The target is the yeast protein RAM2, the alpha subunit of protein farnesyltransferase and geranylgeranyltransferase type-1: MEEYDYSDVKPLPIETDLQDELCRIMYTEDYKRLMGLARALISLNELSPRALQLTAEIIDVAPAFYTIWNYRFNIVRHMMSESEDTVLYLNKELDWLDEVTLNNPKNYQIWSYRQSLLKLHPSPSFKRELPILKLMIDDDSKNYHVWSYRKWCCLFFSDFQHELAYASDLIETDIYNNSAWTHRMFYWVNAKDVISKVELADELQFIMDKIQLVPQNISPWTYLRGFQELFHDRLQWDSKVVDFATTFIGDVLSLPIGSPEDLPEIESSYALEFLAYHWGADPCTRDNAVKAYSLLAIKYDPIRKNLWHHKINNLN

The starting binder is a 123-residue nanobody: EVQLVESGGGLVQAGGSLRLFCAASKFVFKVWAMAWLRQAPGKRREWVATIRSEGSTYYADSVKDRFTISRDNAKNTVSLQMNSLKPEDTAIYFCARDLTTPFEALGTQFQFWGQGTQVTVSS

The predicted pose of the binder on its target:
């Protein structure tokens, strides 16, 4: 874009609470001029090419400023209504936003603005979104904002056809990636009205296989607990899951509770925590839950010992 | 404003070579699959080659082993090296952004912005 002439615009000065101003960094004269022009054009409700360019300049230096994003949206909505090709116009805006996203990967206003553009778009495409989402996840596979936006896209488009495979690929790349495990749960909660017994059995096997690979990984244990709470036929899974989890703690529950040095090493403290939670739900197994929490407090997770004592107290 | 500007076309004798260039600007070039298509007089545009963002390349059977697609993400360019040219390669060549997913067949949706570059192969 070429530079625009603002000589007809009288910049409006900033008005702030003096207490808030004491916490702010000194602004450059150029920044003050840009903001003054923006306040003036907003007050005039000017929805023009020069106003659009002004918002881009302000976003470049202050991307967290919500008022400028809202103003830009109003300009884009107005200008697209005058465009002969609305799809091309909004796709151009999305291409600009991709560049802003690279420079500001954790700015939530960018992703909120992107949602607004897709809602406005006469022919939005999930395929159009995938390249930038892939780039951002490849750069930081735990970026909460990007994952939240991808989940929003799945719901907005009612399209989950690739999400189980995508989560699986990321778990294969990094089995500790809790964002990928969380996205896998998102798939099961949202993608289907009815989940078959075969699908549930296959998912349990997937979880157990990943736990077996790295038993001291918290992500699949947390996922297993959440999956049971949401989908498990309790009578069908309880003995299988308990038997599986028990293999990671050996016979520690049959030993007398002594000092920490008298207790053996175990493969997973998370298996012990999972069993304690499971047994605590049934009065018939409460004593096993108390012993498991005691062992966590004494040796296998003493950093969280106050949590385990709290859990024991709640069982009484 | 996204731009794709094709260049490098010209007149060449059969059996000769040309190298086409596509300059891209005003979008995040490195994340997109890029493609070359061509349109002969009186015919529809036909897919020629695709290069994915990670560098994987794919070719139409009619040009396989004769054409090489490449990209330079630092310069935002796509190139098409065309060897052993035949008169039936005569066409306007277009650079396009290729809309694919990791889970879809290649070369099904394309976006164009340029005028193309003419390649004429004389017998």

Residues are numbered sequentially along each chain, with no antibody numbering scheme. All structures and binding effects here come from a computer model, and none is measured.

The site is mostly helical. Three residues from the nanobody's CDR1 loop, F27, V28 and V31, cover a stretch that runs from the target's acidic D95, D98 and E99 to its nonpolar L102, P131 and L135. Beside them, the binder's W32 rests against target R128 and P131. In CDR3, R97 forms a salt bridge with target D95, E104 forms another with target K127, and F103 lies against target H162 and A165. Each mutant is made from, and compared with, the best design so far, called the parent sequence.

## Mutant 1: E104D

Shortening this CDR3 acid with E104D has a neutral predicted effect. Aspartate makes the same salt bridge to target K127 as glutamate, although the binder's T101 loses its contact with target L130. Either acid seems able to reach the lysine, and the parent sequence keeps E104.

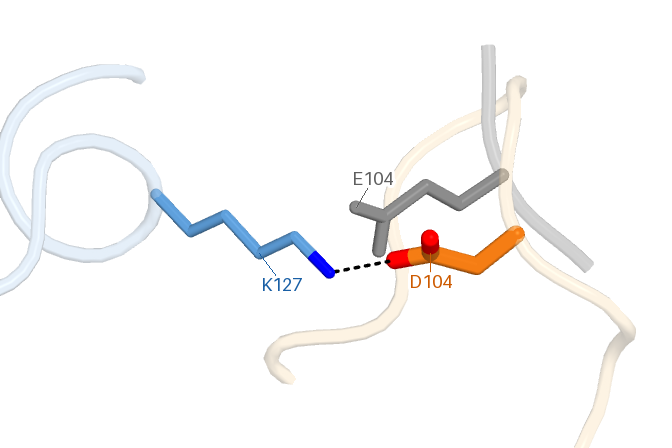
E104D beside target K127, with the old side chain in gray, the new one in orange and the target residue in blue. Throughout, dashed lines are the polar contacts of just the one model drawn; the text follows the consensus of the predictions, so the two can differ.

## Mutant 2: F112W

F112W enlarges an aromatic ring near the end of CDR3, and the predicted effect is negative. Phenylalanine has no consistent contact with the target, yet with tryptophan the model cannot place the binder reliably. The double ring may be too bulky here, but no contact confirms this. The change is dropped.

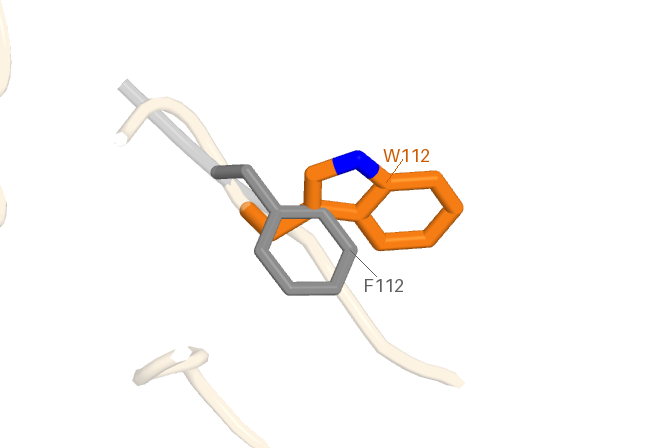
F112W, with no target residue close enough to be drawn.

## Mutant 3: F112Y

For F112Y, which adds a hydroxyl to the same ring, the predicted effect is positive. Tyrosine just grazes target L88, N91 and D95, where phenylalanine has no regular partner. Elsewhere, binder V31 gains target I132, while binder T101 loses target L130. A polar tip may suit this partly polar edge of the site, though such faint contacts are a thin explanation. Y112 joins the parent sequence.

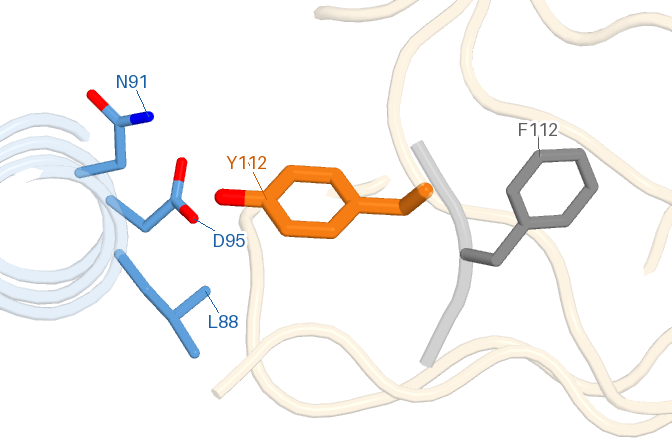
F112Y with target L88, N91 and D95.

## Mutant 4: V31Y

V31Y places a large aromatic side chain in CDR1, with a strongly negative predicted effect. Valine sits against the target's nonpolar P131 and I132, whereas the mutant has no dependable binding geometry. The ring probably needs more room than this patch offers, and V31 stays.

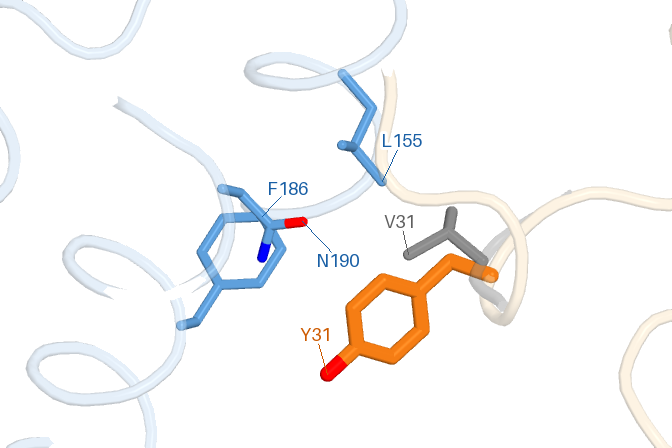
V31Y, with the old binder overlaid on the new pose near target L155, F186 and N190.

## Mutant 5: V31K

The predicted effect of V31K is also strongly negative. Valine's fit against target P131 and I132 again gives way to an uncertain placement. Burying a long, charged side chain on a nonpolar surface is likely to be costly, even with target acids nearby. The parent sequence is unchanged.

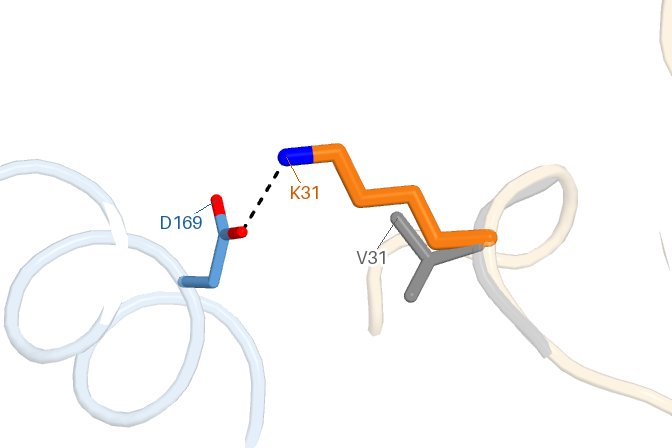
V31K, with the old binder overlaid on the new pose near target D169.

## Mutant 6: V28L

V28L adds one carbon to another CDR1 side chain, and its predicted effect is strongly negative. Valine nestles against target D98, E99 and L102, but with leucine the model finds no convincing arrangement of the complex. Both residues are hydrophobic, so shape is the likelier cause: leucine is longer and branches farther from the backbone. V28 is retained.

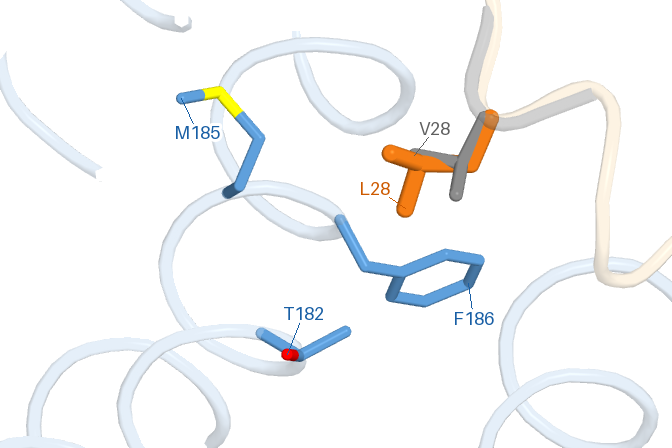
V28L, with the old binder overlaid on the new pose near target T182, M185 and F186.

## Mutant 7: V31I

Adding one carbon through V31I gives a positive predicted effect. Isoleucine keeps valine's contacts with target P131 and I132 and also reaches D98 and L135. Unlike tyrosine or lysine, it preserves valine's branch next to the backbone and its wholly nonpolar character, so it plausibly fills spare room without upsetting the fit. I31 is carried forward.

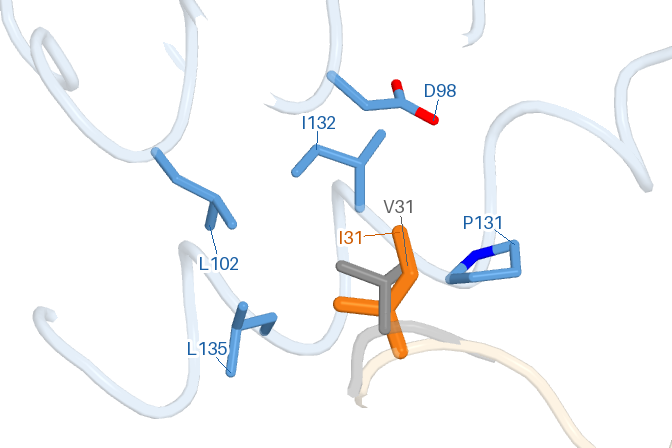
V31I among target D98, L102, P131, I132 and L135.

## Mutant 8: F103S and E104V

F103S and E104V alter neighboring CDR3 residues, and together their predicted effect is negative. Serine replaces the ring's packing against target H162 with a hydrogen bond. Valine gives up the salt bridge to target K127 and only brushes H162. The lost charge pair is a reasonable suspect, but this mutant alone cannot separate the two changes. Neither is kept.

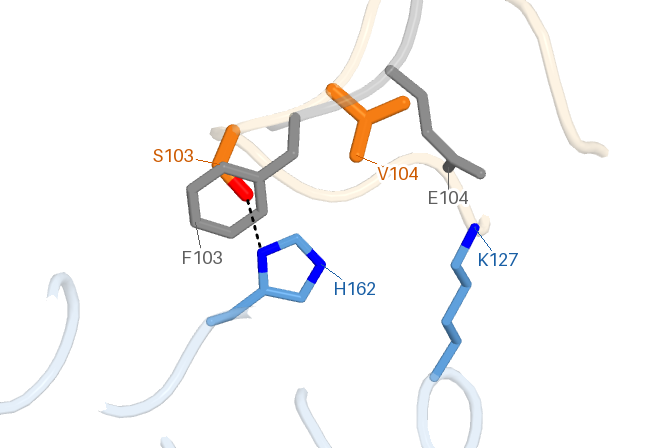
F103S and E104V with target K127 and H162.

## Mutant 9: E104D and Q109E

Combining E104D with Q109E, also in CDR3, has a positive predicted effect. Position 104 holds its salt bridge to target K127, while position 109 turns a hydrogen bond with that lysine into a second salt bridge. E104D alone is neutral in an earlier parent sequence, which points to the new charge at 109, although Q109E is never tested by itself. Both changes enter the parent sequence.

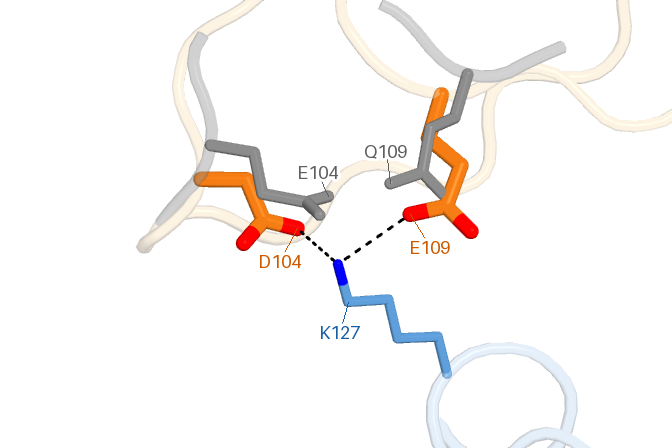
E104D and Q109E with target K127.

## Mutant 10: F27H

With F27H, a smaller and more polar ring in CDR1, the predicted effect is strongly negative. Phenylalanine lies against target D95, while histidine makes no lasting contact. The binder's E1 gains a salt bridge to target K92 and its V2 meets D95, but binder I31, T101 and F103 lose target P131, K127 and A165, respectively. Such scattered shifts suggest that phenylalanine helps seat the whole binder. F27 remains.

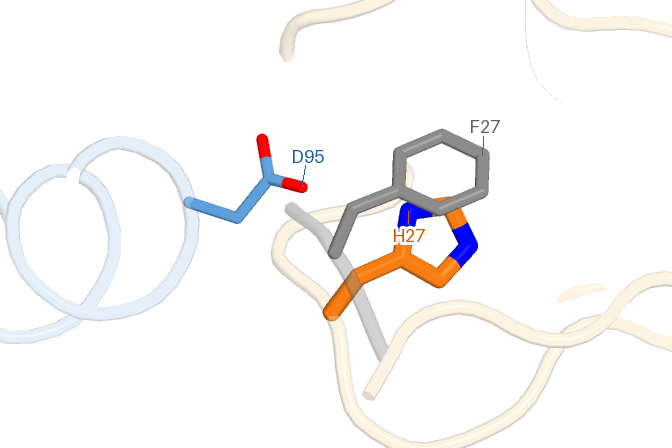
F27H beside target D95.

## Mutant 11: F103W

F103W enlarges the ring at position 103 of CDR3 and leaves predicted binding about the same. Tryptophan still touches target H162 but loses A165, while binder E1 and L99 pick up target K92 and R128, respectively. These gains and losses may cancel out, and the change is not adopted.

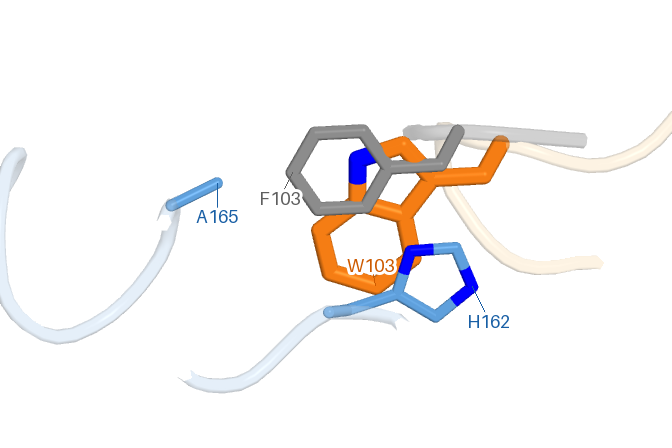
F103W with target H162 and A165.

## Mutant 12: F103S

On its own, F103S has an essentially neutral predicted effect. A hydrogen bond to target H162 appears to compensate for the ring's lost packing against H162 and A165. This makes E104V the likelier source of the decline in mutant 8, although the parent sequence differs between the two. F103 stays in place.

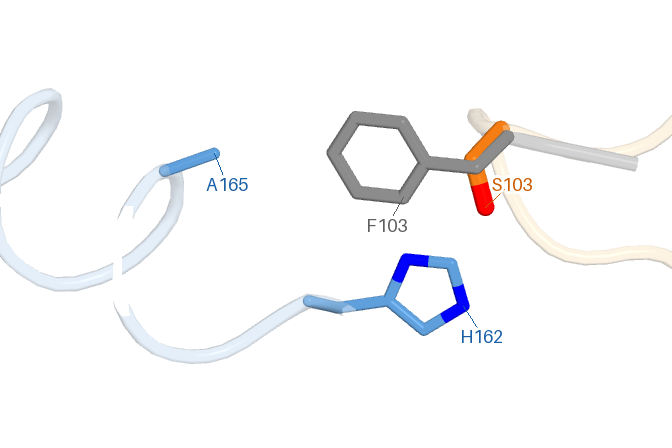
F103S with target H162 and A165.

## Mutant 13: F103Y

F103Y adds a hydroxyl to the ring, and the predicted effect is positive. Tyrosine keeps target H162 and A165, extends to Y166 and D169, and forms a hydrogen bond with D169. Binder D104 also gains a hydrogen bond to target H162, while binder T101 loses target K127. Tyrosine may do better by combining ring packing with a hydrogen bond, where phenylalanine, tryptophan and serine each supply only one. Y103 becomes part of the parent sequence.

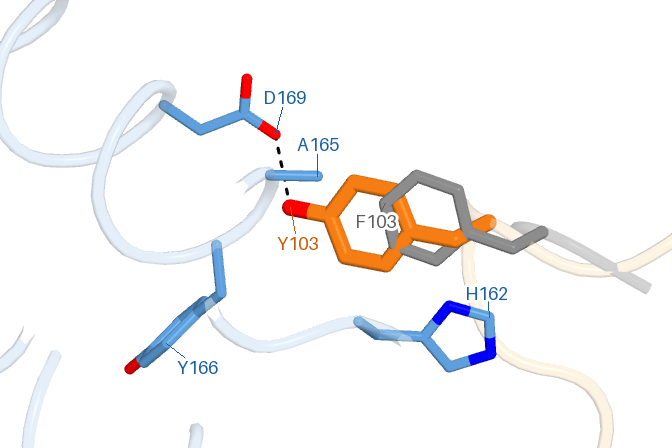
F103Y with target H162, A165, Y166 and D169.

## Mutant 14: Y103F and Y112V

Replacing two CDR3 tyrosines through Y103F and Y112V has a negative predicted effect. Position 103 retains target H162 and A165 but loses Y166 and D169, including the hydrogen bond. Position 112 loses its light touch on target L88, N91 and D95. New contacts from binder L99 to target K127 and R128, and from binder T101 to K127, apparently fail to make up the difference. Either change could contribute, and both are discarded.

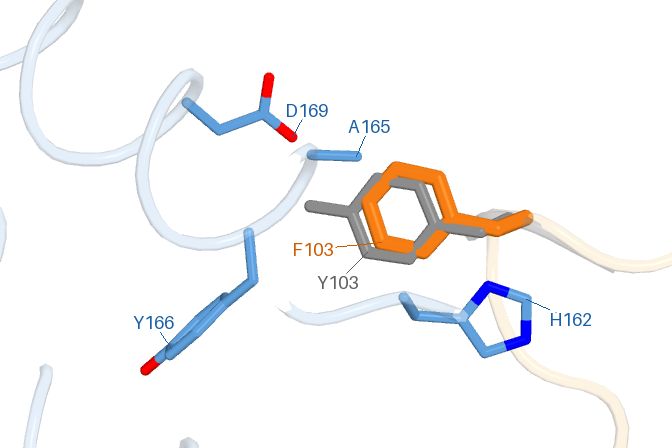
Y103F with target H162, A165, Y166 and D169.

## The final design and its interface

Mutant 13 ranks highest, with predicted binding far better than that of the starting nanobody. It carries V31I, F103Y, E104D, Q109E and F112Y, and its interface is modelled with confidence.

Its sequence is: EVQLVESGGGLVQAGGSLRLFCAASKFVFKIWAMAWLRQAPGKRREWVATIRSEGSTYYADSVKDRFTISRDNAKNTVSLQMNSLKPEDTAIYFCARDLTTPYDALGTEFQYWGQGTQVTVSS

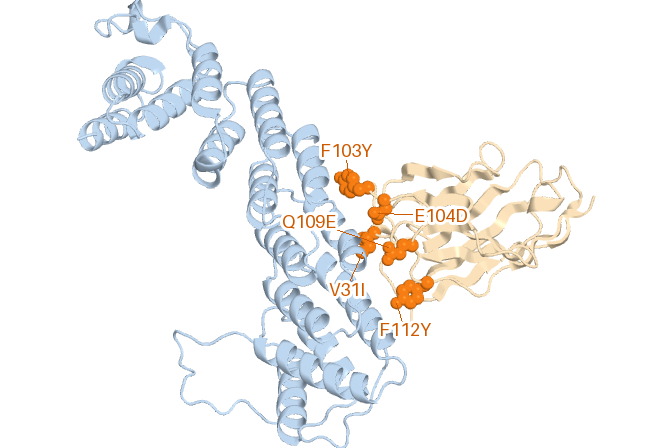
The whole final complex, with the target in pale blue, the binder in pale orange and the side chains that differ from the start as orange spheres.

In CDR1, the predictions favor closely fitted nonpolar side chains: phenylalanine at 27 against target D95, valine at 28 against D98, E99 and L102, and isoleucine at 31 on the patch formed by P131, I132 and L135. The binder's W32 and R97 also carry the interface, the first against target R128 and P131 and the second paired with D95, but neither is varied.

In CDR3, they favor acids at 104 and 109 around target K127, and a tyrosine at 103 that both packs on the target and hydrogen bonds to its D169. Tyrosine is also preferred at 112, on the fringe of the site.

The largest predicted losses come from disturbing CDR1, with histidine at 27, leucine at 28, or a bulky or charged residue at 31. CDR3 looks more forgiving, but the predictions still argue against tryptophan at 112 and, less directly, against removing the acid at 104.